# Learning a HupH binding site through substitutions

Target, the C-terminal conserved region of hydrogenase expression/formation protein HupH from Magnetospira sp.: MSGRVSGAVEAILNQLSGDLERLVKDGIQTAIDLRTLPLTDPEIIQLIAFLGEGEVSATVNAQGRSDVRETVYPGLWLVTHFDGSERQQGQLIEVTDIPEILKTQRADALAGQQALSKRLATD

Starting minibinder: MTITIEHRKSGFIVTLWLDEKDGEINAILETYYKRSGERDIEVFEDILASEAQALINMVVNLH

Predicted structure:
């Protein structure tokens, strides 16, 4: 395991540490899309290696596969989304108690859609 | 939808099958204990979305 990371990776780790503090103190959930980071491919590998593997990993099969892996830092999750052809569509670090793909989105979204539609209809 | 969750150090794998049909949410929870080879299966019929989320939360957050 490498104990050293580039300055760019270190900056991202410091951001994640701050995000984790806000999760713990204020319950604020955030996410970082690895594709938008100013990191080279080797630096992405360094970041992922630093975060490591924790206790829980999950695979969600719905309209595509999503792999979810707890890092060695509770509250930090590596989430990888694939399309129906098993090509990687995206990769995120989520700062949360439970990654978004593991939430029951239909009921919550339906309730929100119904509330919005009801408000619009009365206008 | 199928969720397979591995608890690496604890040594078990949970598979949660969730399906919604005609407004009913049904779930099947299988726990496979790697050391003993035992399998436990629980069936939940006509549950709330909040109850399905509670199952997911319980399984994901247990260490």
């Amino acid at each position: 395991m490498s104990g050293r990371v580039s300055g760019a990776v270190e900056a991202i780790l410091n951001q994640l540490s701050g995000d984790l503090e806000r999760l713990v103190k204020d319950g604020i959930q955030t996410a970082i899309d690895l594709r938008t980071l100013p990191l080279t491919d080797p630096e992405i590998i360094q970041l992922i290696a630093f975060l490591g593997e924790g206790e829980v990993s999950a695979t969600v099969n719905a309209q595509g596969r999503s792999d979810v892996r707890e890092t060695v830092y509770p509250g930090l999750w590596l989430v990888t989304h694939f399309d129906g052809s098993e090509r990687q569509q995206g990769q995120l670090i989520e700062v949360t108690d439970i990654p978004e793909i593991l939430k029951t989105q239909r009921a919550d979204a339906l309730a929100g859609q119904q509330a919005l539609s009801k408000r619009l209809a009365t206008d | 939808m199928t969720i397979t969750i591995e608890h690496r150090k604890s040594g078990f794998i949970v598979t949660l099958w969730l399906d919604e049909k005609d407004g009913e949410i049904n779930a099947i929870l299988e726990t496979y204990y790697k050391r003993s080879g035992e399998r436990d299966i629980e069936v939940f019929e006509d549950i709330l979305a909040s109850e399905a989320q509670a199952l997911i939360n319980m399984v994901v957050n247990l260490h």

The binder's first strand runs along the target strand from Val56 to Asn61, joined by backbone hydrogen bonds. Its first helix rests near the target's Leu102 to Ala107, with Trp77 and the loop at Asp97 and Ile98 close by. The target's Glu55 sits at the far end of the strand pairing. Structures and binding effects alike are computed by a prediction model; none is measured.

## Round 1

Problem: Gln53, on the binder's helix, hydrogen-bonds through its side chain to the target's Thr104 and to the backbone of Leu102 and Thr104. The substitution is Q53L. Does it improve predicted binding to the target?

Solution: No, it is predicted to be roughly neutral, and the starting design remains the incumbent. The pose shifts, and Leu53 loses those hydrogen bonds but rests against the target's Arg106, Ala109 and Leu110. New nonpolar contact may offset the lost polar contact.

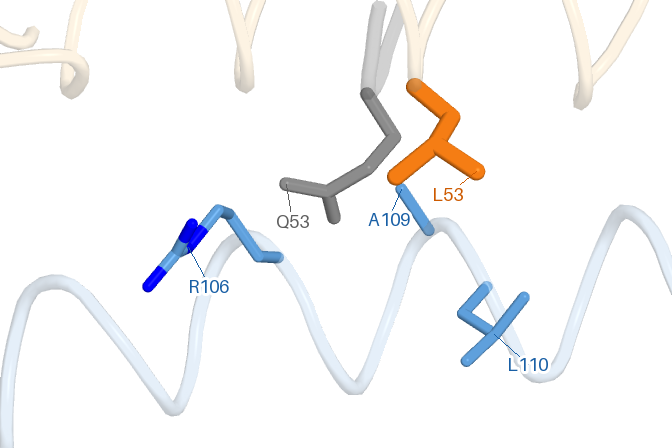
Close-up of Q53L, with the old side chain gray, the new one orange and the target's Arg106, Ala109 and Leu110 blue; the old binder is laid onto the new pose. Only one of the repeated predictions is pictured each time, with dashes for its possible hydrogen bonds; the description keeps to bonds found in a majority of the models.

## Round 2

Problem: S10T/A52K changes a loop residue and a helix residue. Ser10 hydrogen-bonds to the target's Glu55 through both backbone and side chain, while Ala52 only grazes Thr104. Sort the pair into one of three bins: stronger binder, weaker binder, or no change.

Solution: Weaker binder, by prediction, so the incumbent stays. Thr10 keeps both hydrogen bonds and Lys52 still only grazes Thr104. The contacts do not explain the drop, and the pair leaves its source unresolved.

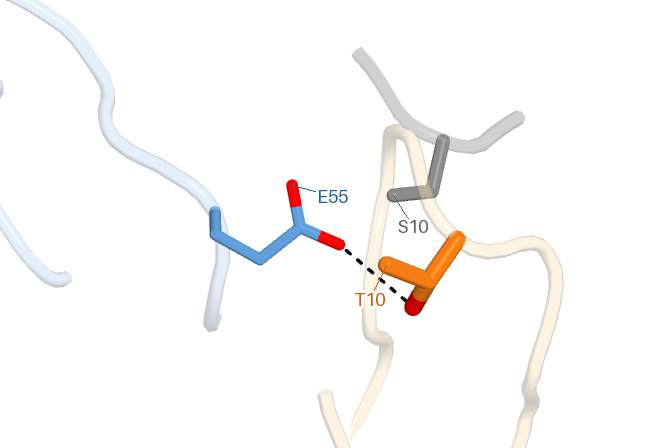
Close-up of S10T beside the target's Glu55.

## Round 3

Problem: T4D/I56D puts an acid on the strand and another on the helix. Thr4 pairs backbone to backbone with the target's Thr59, and Ile56 nestles against Leu102. Does predicted binding survive intact?

Solution: No, it is predicted to weaken severely, and the incumbent stays. The model finds no pose it can trust, so there are no new contacts to read. A charge facing nonpolar Leu102 is a plausible problem, but the two substitutions are not separated.

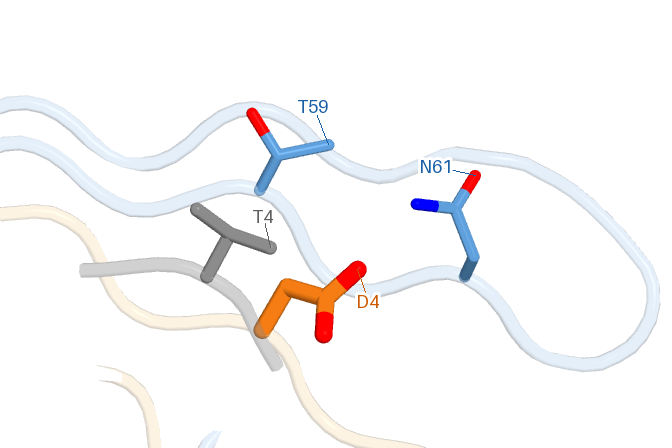
Close-up of T4D near the target's Thr59 and Asn61, with the variant laid onto the earlier design's pose.

## Round 4

Problem: Ile3, on the binder's strand, lies against the target's Val60 and Leu102. The single substitution I3E replaces it with an acid. Estimate whether this improves, impairs, or maintains binding.

Solution: Likely impairs, and by a large margin in the prediction; the incumbent stays. Again the model settles on no reliable pose. The likely reason is that a charged side chain suits a nonpolar patch poorly.

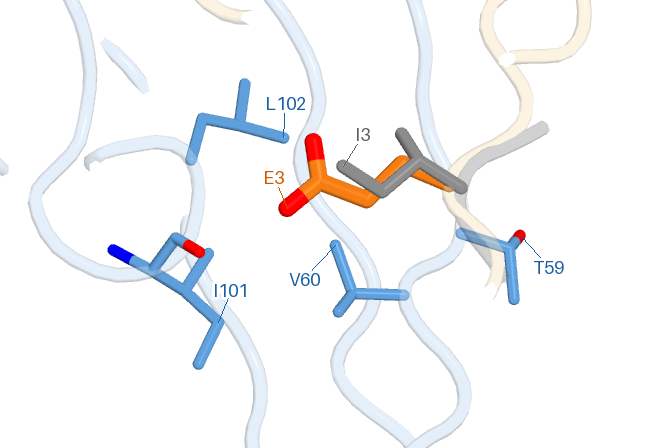
Close-up of I3E near the target's Thr59, Val60, Ile101 and Leu102, with the variant laid onto the earlier design's pose.

## Round 5

Problem: M1H/I56W alters the start of the strand and the middle of the helix. Met1 grazes the target's Val60, Asn61 and Ala62; Ile56 rests on Leu102. Pick the right word for the variant's predicted binding: stronger or weaker?

Solution: Weaker, as predicted, and the incumbent stays. His1 now sits against Ala62 and Trp56 still reaches Leu102, but the pose shifts. Ile3 loses Leu102, and Gln53 loses its hydrogen bond to that residue's backbone. Tryptophan's extra bulk may contribute, though the pair does not isolate it.

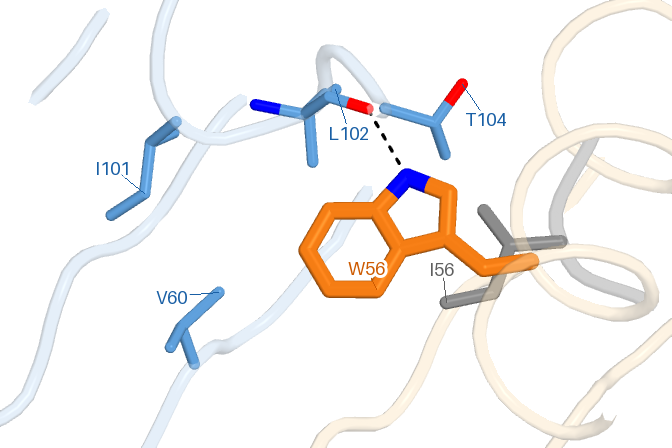
Close-up of I56W near the target's Val60, Ile101, Leu102 and Thr104, with the old binder laid onto the new pose.

## Round 6

Problem: Ile5, in the middle of the binder's strand, covers the target's Ala58. The substitution I5L keeps the side chain nonpolar and similar in size. Does it improve predicted binding?

Solution: No, the prediction is roughly neutral, and the incumbent stays. Leu5 still covers Ala58, which fits a swap between two side chains of like size and character.

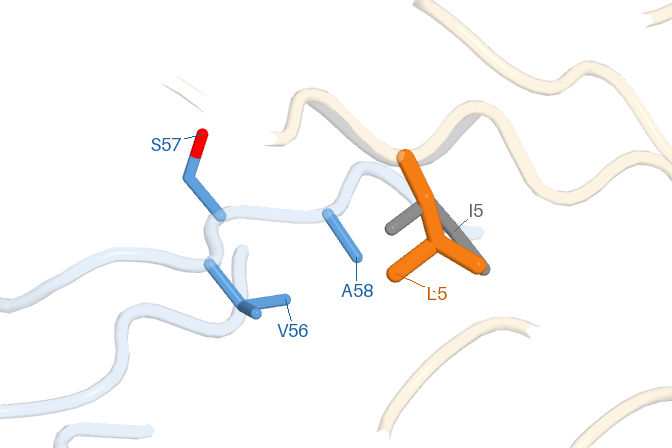
Close-up of I5L near the target's Val56, Ser57 and Ala58.

## Round 7

Problem: A49L/N61L enlarges two helix positions. Ala49 touches the target's Ala107, and the binder's Asn61 only grazes Asp97. Sort the pair into one of three bins: stronger binder, weaker binder, or no change.

Solution: Stronger binder, by prediction. Both substitutions carry forward in the new incumbent. Leu49 reaches Thr104 and Arg106, while Leu61 settles on Ile98, joined there by the binder's Asn57 and Val60. Added nonpolar surface is a likely reason, but this round cannot divide the credit.

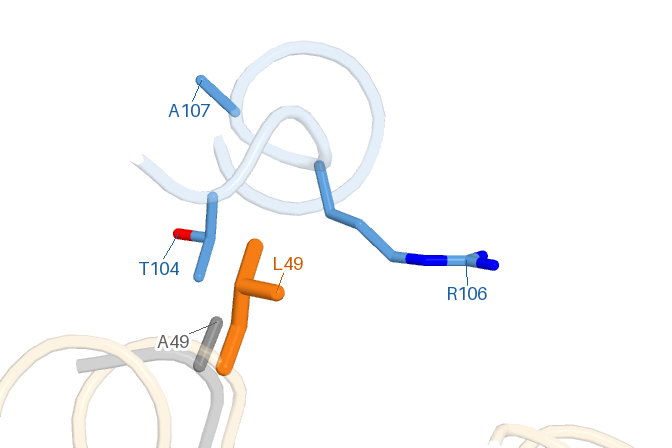
Close-up of A49L near the target's Thr104, Arg106 and Ala107.

## Round 8

Problem: I3S/R8M changes two strand residues. Ile3 covers the target's Val60 and Leu102. Arg8 forms a salt bridge with Glu53, and its side chain hydrogen-bonds to the backbone of Gly54. Does predicted binding survive intact?

Solution: No, it is predicted to weaken severely, and the incumbent stays. No trustworthy pose emerges. Serine gives up nonpolar surface and methionine gives up a positive charge; either loss could matter, and the pair cannot say which.

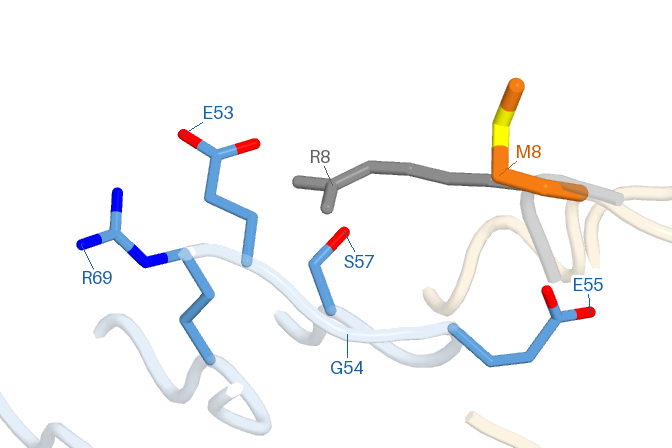
Close-up of R8M near the target's Glu53, Gly54, Glu55, Ser57 and Arg69, with the variant laid onto the earlier design's pose.

## Round 9

Problem: E45R/L49A pairs a strand residue that has no steady target contact with Leu49, which sits on the target's Thr104 and Arg106. Estimate whether the pair improves, impairs, or maintains binding.

Solution: Likely impairs, so the incumbent stays. Arg45 is as detached as Glu45 was, and Ala49 merely brushes Ala107. Gln53 also loses its hydrogen bonds to Thr104. The smaller side chain at 49 is a reasonable suspect, still unproven here.

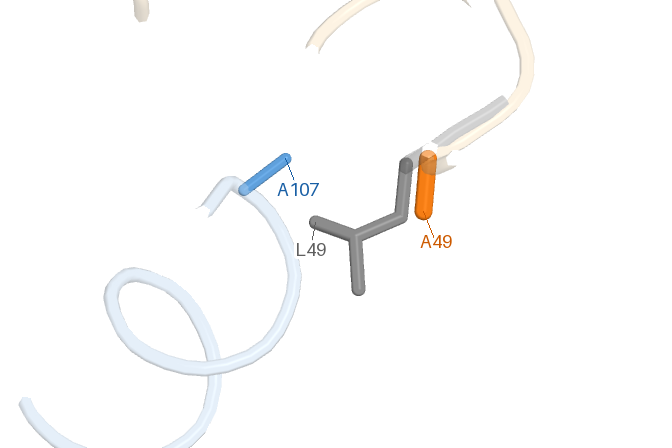
Close-up of L49A near the target's Ala107, with the old binder laid onto the new pose.

## Round 10

Problem: Now L49A stands alone, again removing the leucine that rests on the target's Thr104 and Arg106. Pick the right word for the variant's predicted binding: stronger or weaker?

Solution: Weaker, as predicted, and the incumbent stays. Ala49 holds no steady target contact, the pose shifts, and Ile3 loses Leu102. This isolates a predicted benefit of Leu49 in this incumbent, probably from its larger nonpolar surface.

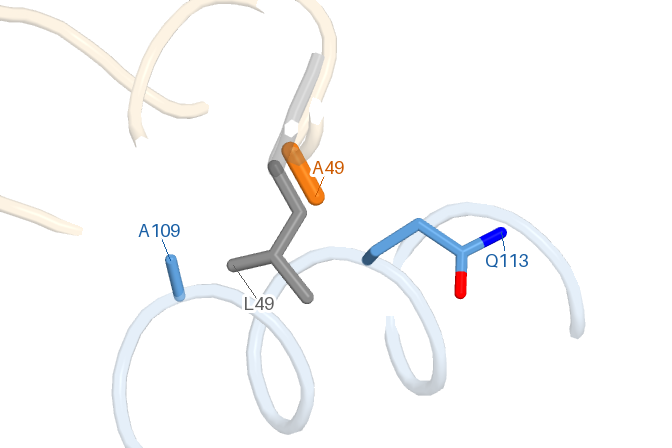
Close-up of L49A near the target's Ala109 and Gln113, with the old binder laid onto the new pose.

## Round 11

Problem: L49P tests a different replacement for the same helix leucine and its contacts with the target's Thr104 and Arg106. Does it improve predicted binding?

Solution: No, it is predicted to make binding worse, and the incumbent stays. Pro49 only brushes Ala107, and Gln53 no longer rests against Thr104. Proline offers less nonpolar surface than leucine, which may be part of the cost.

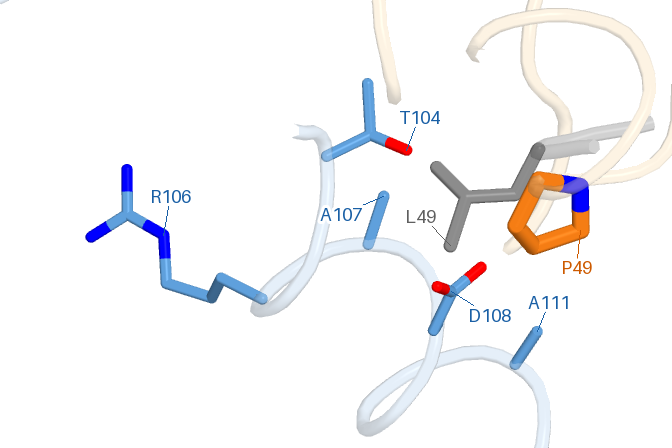
Close-up of L49P near the target's Thr104, Arg106, Ala107, Asp108 and Ala111.

## Round 12

Problem: L49G strips the side chain from position 49 altogether, where leucine meets the target's Thr104 and Arg106. Sort it into one of three bins: stronger binder, weaker binder, or no change.

Solution: Weaker binder, by prediction; the incumbent stays. Gly49 has no steady target contact, and Gln53 again loses its packing against Thr104. The absence of a side chain to cover the target is the likely reason.

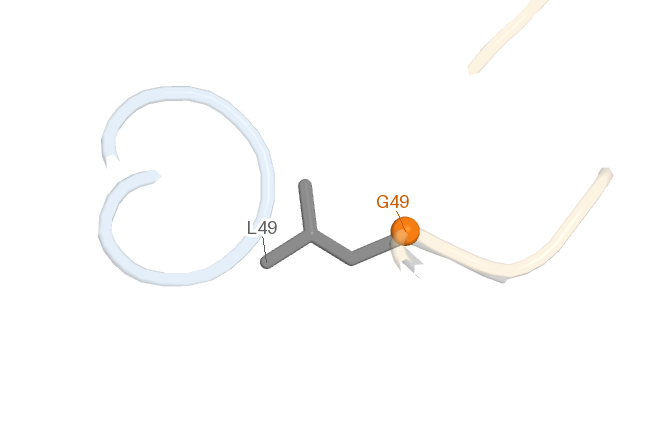
Close-up of L49G, with the old binder laid onto the new pose and no target residue close enough to be drawn.

## Round 13

Problem: The binder's Val60, near the end of the helix, sits against the target's Trp77 and Ile98. The substitution V60A trims it. Does predicted binding survive intact?

Solution: No, it is predicted to weaken, and the incumbent stays. Ala60 touches Ile98 and Leu102 but loses Trp77, while Ile3 and Ile56 both lose Leu102. Alanine is probably too small to fill the same space.

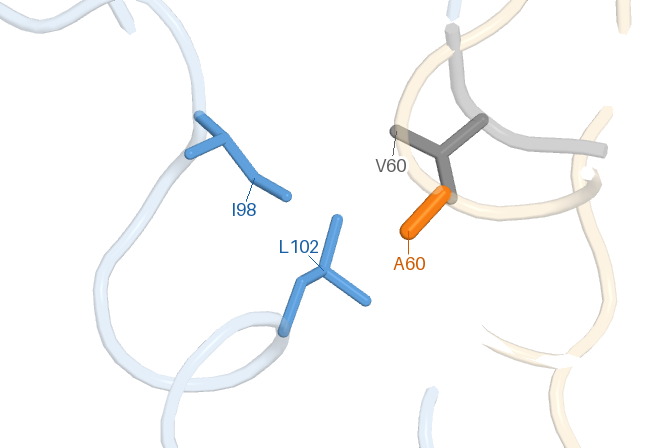
Close-up of V60A near the target's Ile98 and Leu102, with the old binder laid onto the new pose.

## Round 14

Problem: I3V makes a modest trim on the strand, where Ile3 covers the target's Val60 and Leu102. Estimate whether it improves, impairs, or maintains binding.

Solution: Likely maintains, so the incumbent stays. Val3 keeps the target's Val60 but gives up Leu102, while Arg8 gains contacts with Glu53 and Glu55. Valine remains nonpolar, which may be why the change is tolerated.

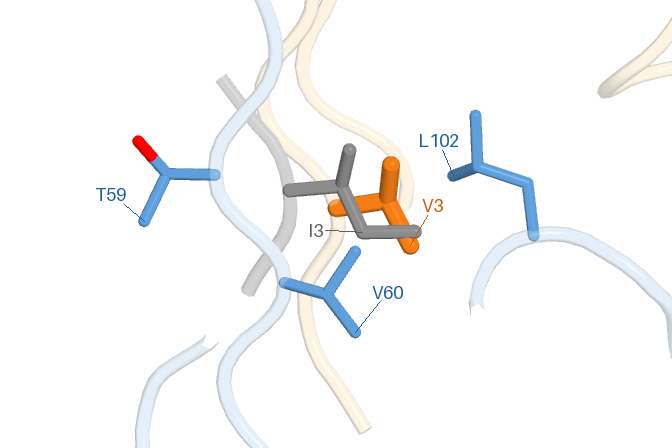
Close-up of I3V near the target's Thr59, Val60 and Leu102.

## Round 15

Problem: S10T/N57M joins a loop change to a helix change. Ser10's backbone hydrogen-bonds to the target's Glu55, and the binder's Asn57 rests on Ile98. Pick the right word for the variant's predicted binding: stronger or weaker?

Solution: Weaker, as predicted, and the incumbent stays. Thr10 only grazes Glu55. Met57 still meets Ile98, but Leu61 loses it. Methionine may crowd its neighbor, though the pair leaves the cause open.

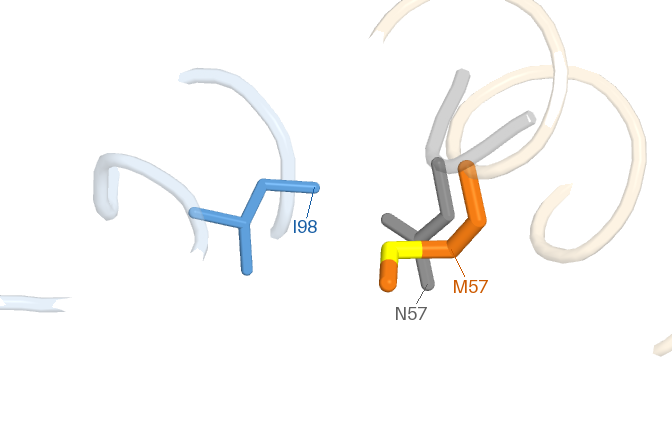
Close-up of N57M near the target's Ile98.

## Round 16

Problem: K9R/S10A changes the end of the strand and the loop after it. Lys9 and Ser10 both hydrogen-bond to the target's Glu55 through their backbones, and Lys9 also lies against it. Does the pair improve predicted binding?

Solution: Yes, it is predicted to, and both substitutions enter the new incumbent. The backbone hydrogen bonds remain, and Arg9 adds a salt bridge with Glu55. That pairing of opposite charges may help, but the share due to Ala10 is unknown.

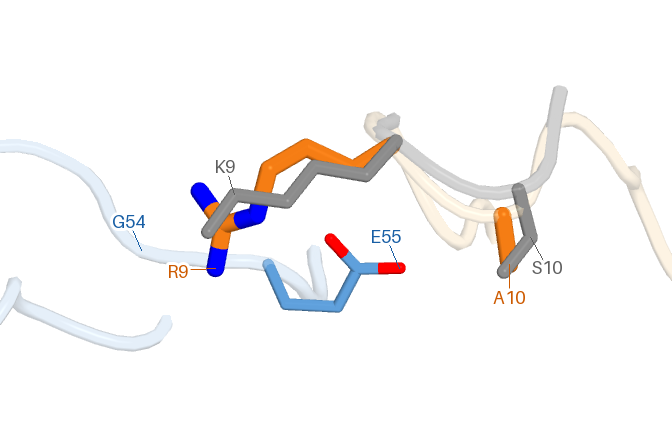
Close-up of K9R and S10A near the target's Gly54 and Glu55.

## Round 17

Problem: A10P works on the same loop position, where Ala10 now hydrogen-bonds to the target's Glu55 through its backbone. Sort it into one of three bins: stronger binder, weaker binder, or no change.

Solution: Stronger binder, by a large predicted margin, and Pro10 joins the incumbent. Yet Pro10 has no steady target contact, and Arg9 loses its backbone hydrogen bond to Glu55. Ile5 gains Ala58 and Leu102, and Leu61 gains Asp97. Proline's restricted backbone may steady the loop, but the contacts alone do not account for so large a gain.

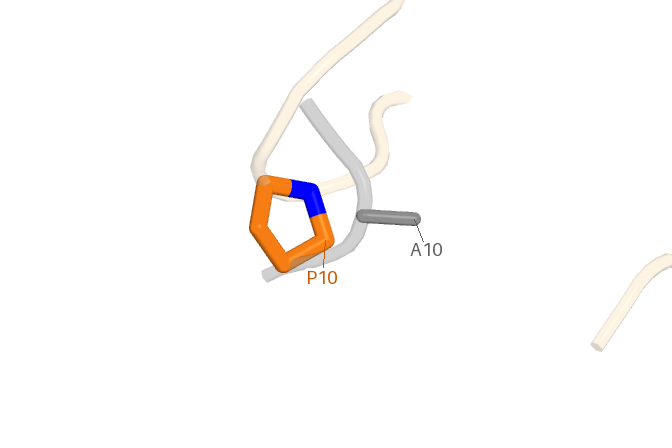
Close-up of A10P, with the old binder laid onto the new pose and no target residue close enough to be drawn.

## Round 18

Problem: M1K/L49A changes the first strand residue, which grazes the target's Asn61 and Ala62, and returns to Leu49, which now rests on Thr104. Does predicted binding survive intact?

Solution: Yes, intact by prediction, though not improved, so the incumbent stays. Lys1 still only grazes the target, while Ala49's backbone hydrogen-bonds to Thr104. Ile56 regains Leu102 and Asn57 regains Ile98, which may compensate for the lost leucine. Whether Lys1 or the changed background makes alanine tolerable here is not resolved.

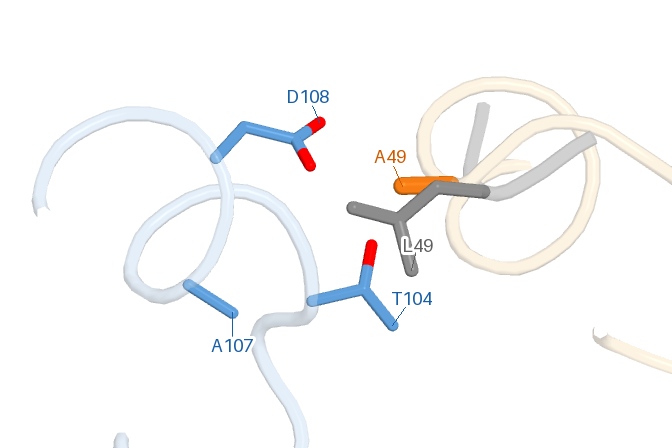
Close-up of L49A near the target's Thr104, Ala107 and Asp108.

## The final design

The overall best is the Round 17 design, which carries K9R, S10P, A49L and N61L relative to the start. It is predicted to bind far more strongly than the starting design, with a confidently modelled interface.

Final minibinder: MTITIEHRRPGFIVTLWLDEKDGEINAILETYYKRSGERDIEVFEDILLSEAQALINMVVLLH

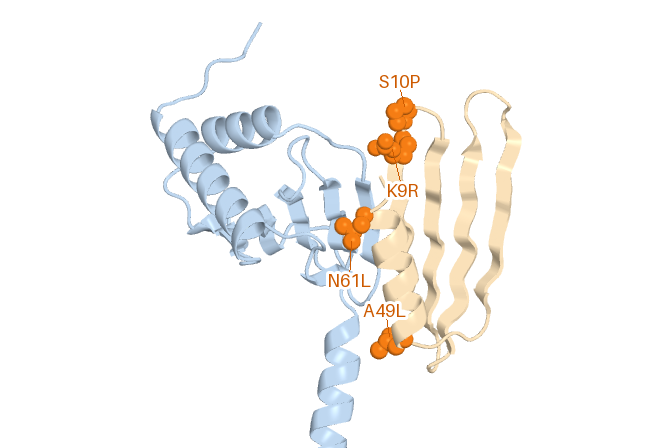
The whole final complex, with the target pale blue, the binder pale orange and the side chains that differ from the start shown as orange spheres.

## What this target wants from a binder

The predictions favor a strand that pairs with the target's Glu55 to Asn61 and shows it nonpolar side chains. At position 3, isoleucine and valine serve about equally, while glutamate is severely harmful; serine fails too, but only alongside R8M. Position 5 accepts isoleucine or leucine.

On the helix, position 60 favors valine over alanine, beside Trp77 and Ile98. Position 49 generally favors leucine over alanine, glycine or proline, although alanine is tolerated together with M1K in the last background. Leucine at 61 arrives in a successful pair and is never tested alone. Isoleucine at 56 suits Leu102; aspartate and tryptophan there appear only in weaker pairs. Position 53 accepts glutamine or leucine.

Near Glu55, a positive side chain at position 9 makes chemical sense, and arginine is in the final design, though its own effect is not isolated. Proline at 10 has the clearest large predicted benefit, while threonine there appears only in weaker pairs. Above all, avoid placing acids against the nonpolar patch around Val60 and Leu102, and avoid trimming the helix side chains that cover its neighbors.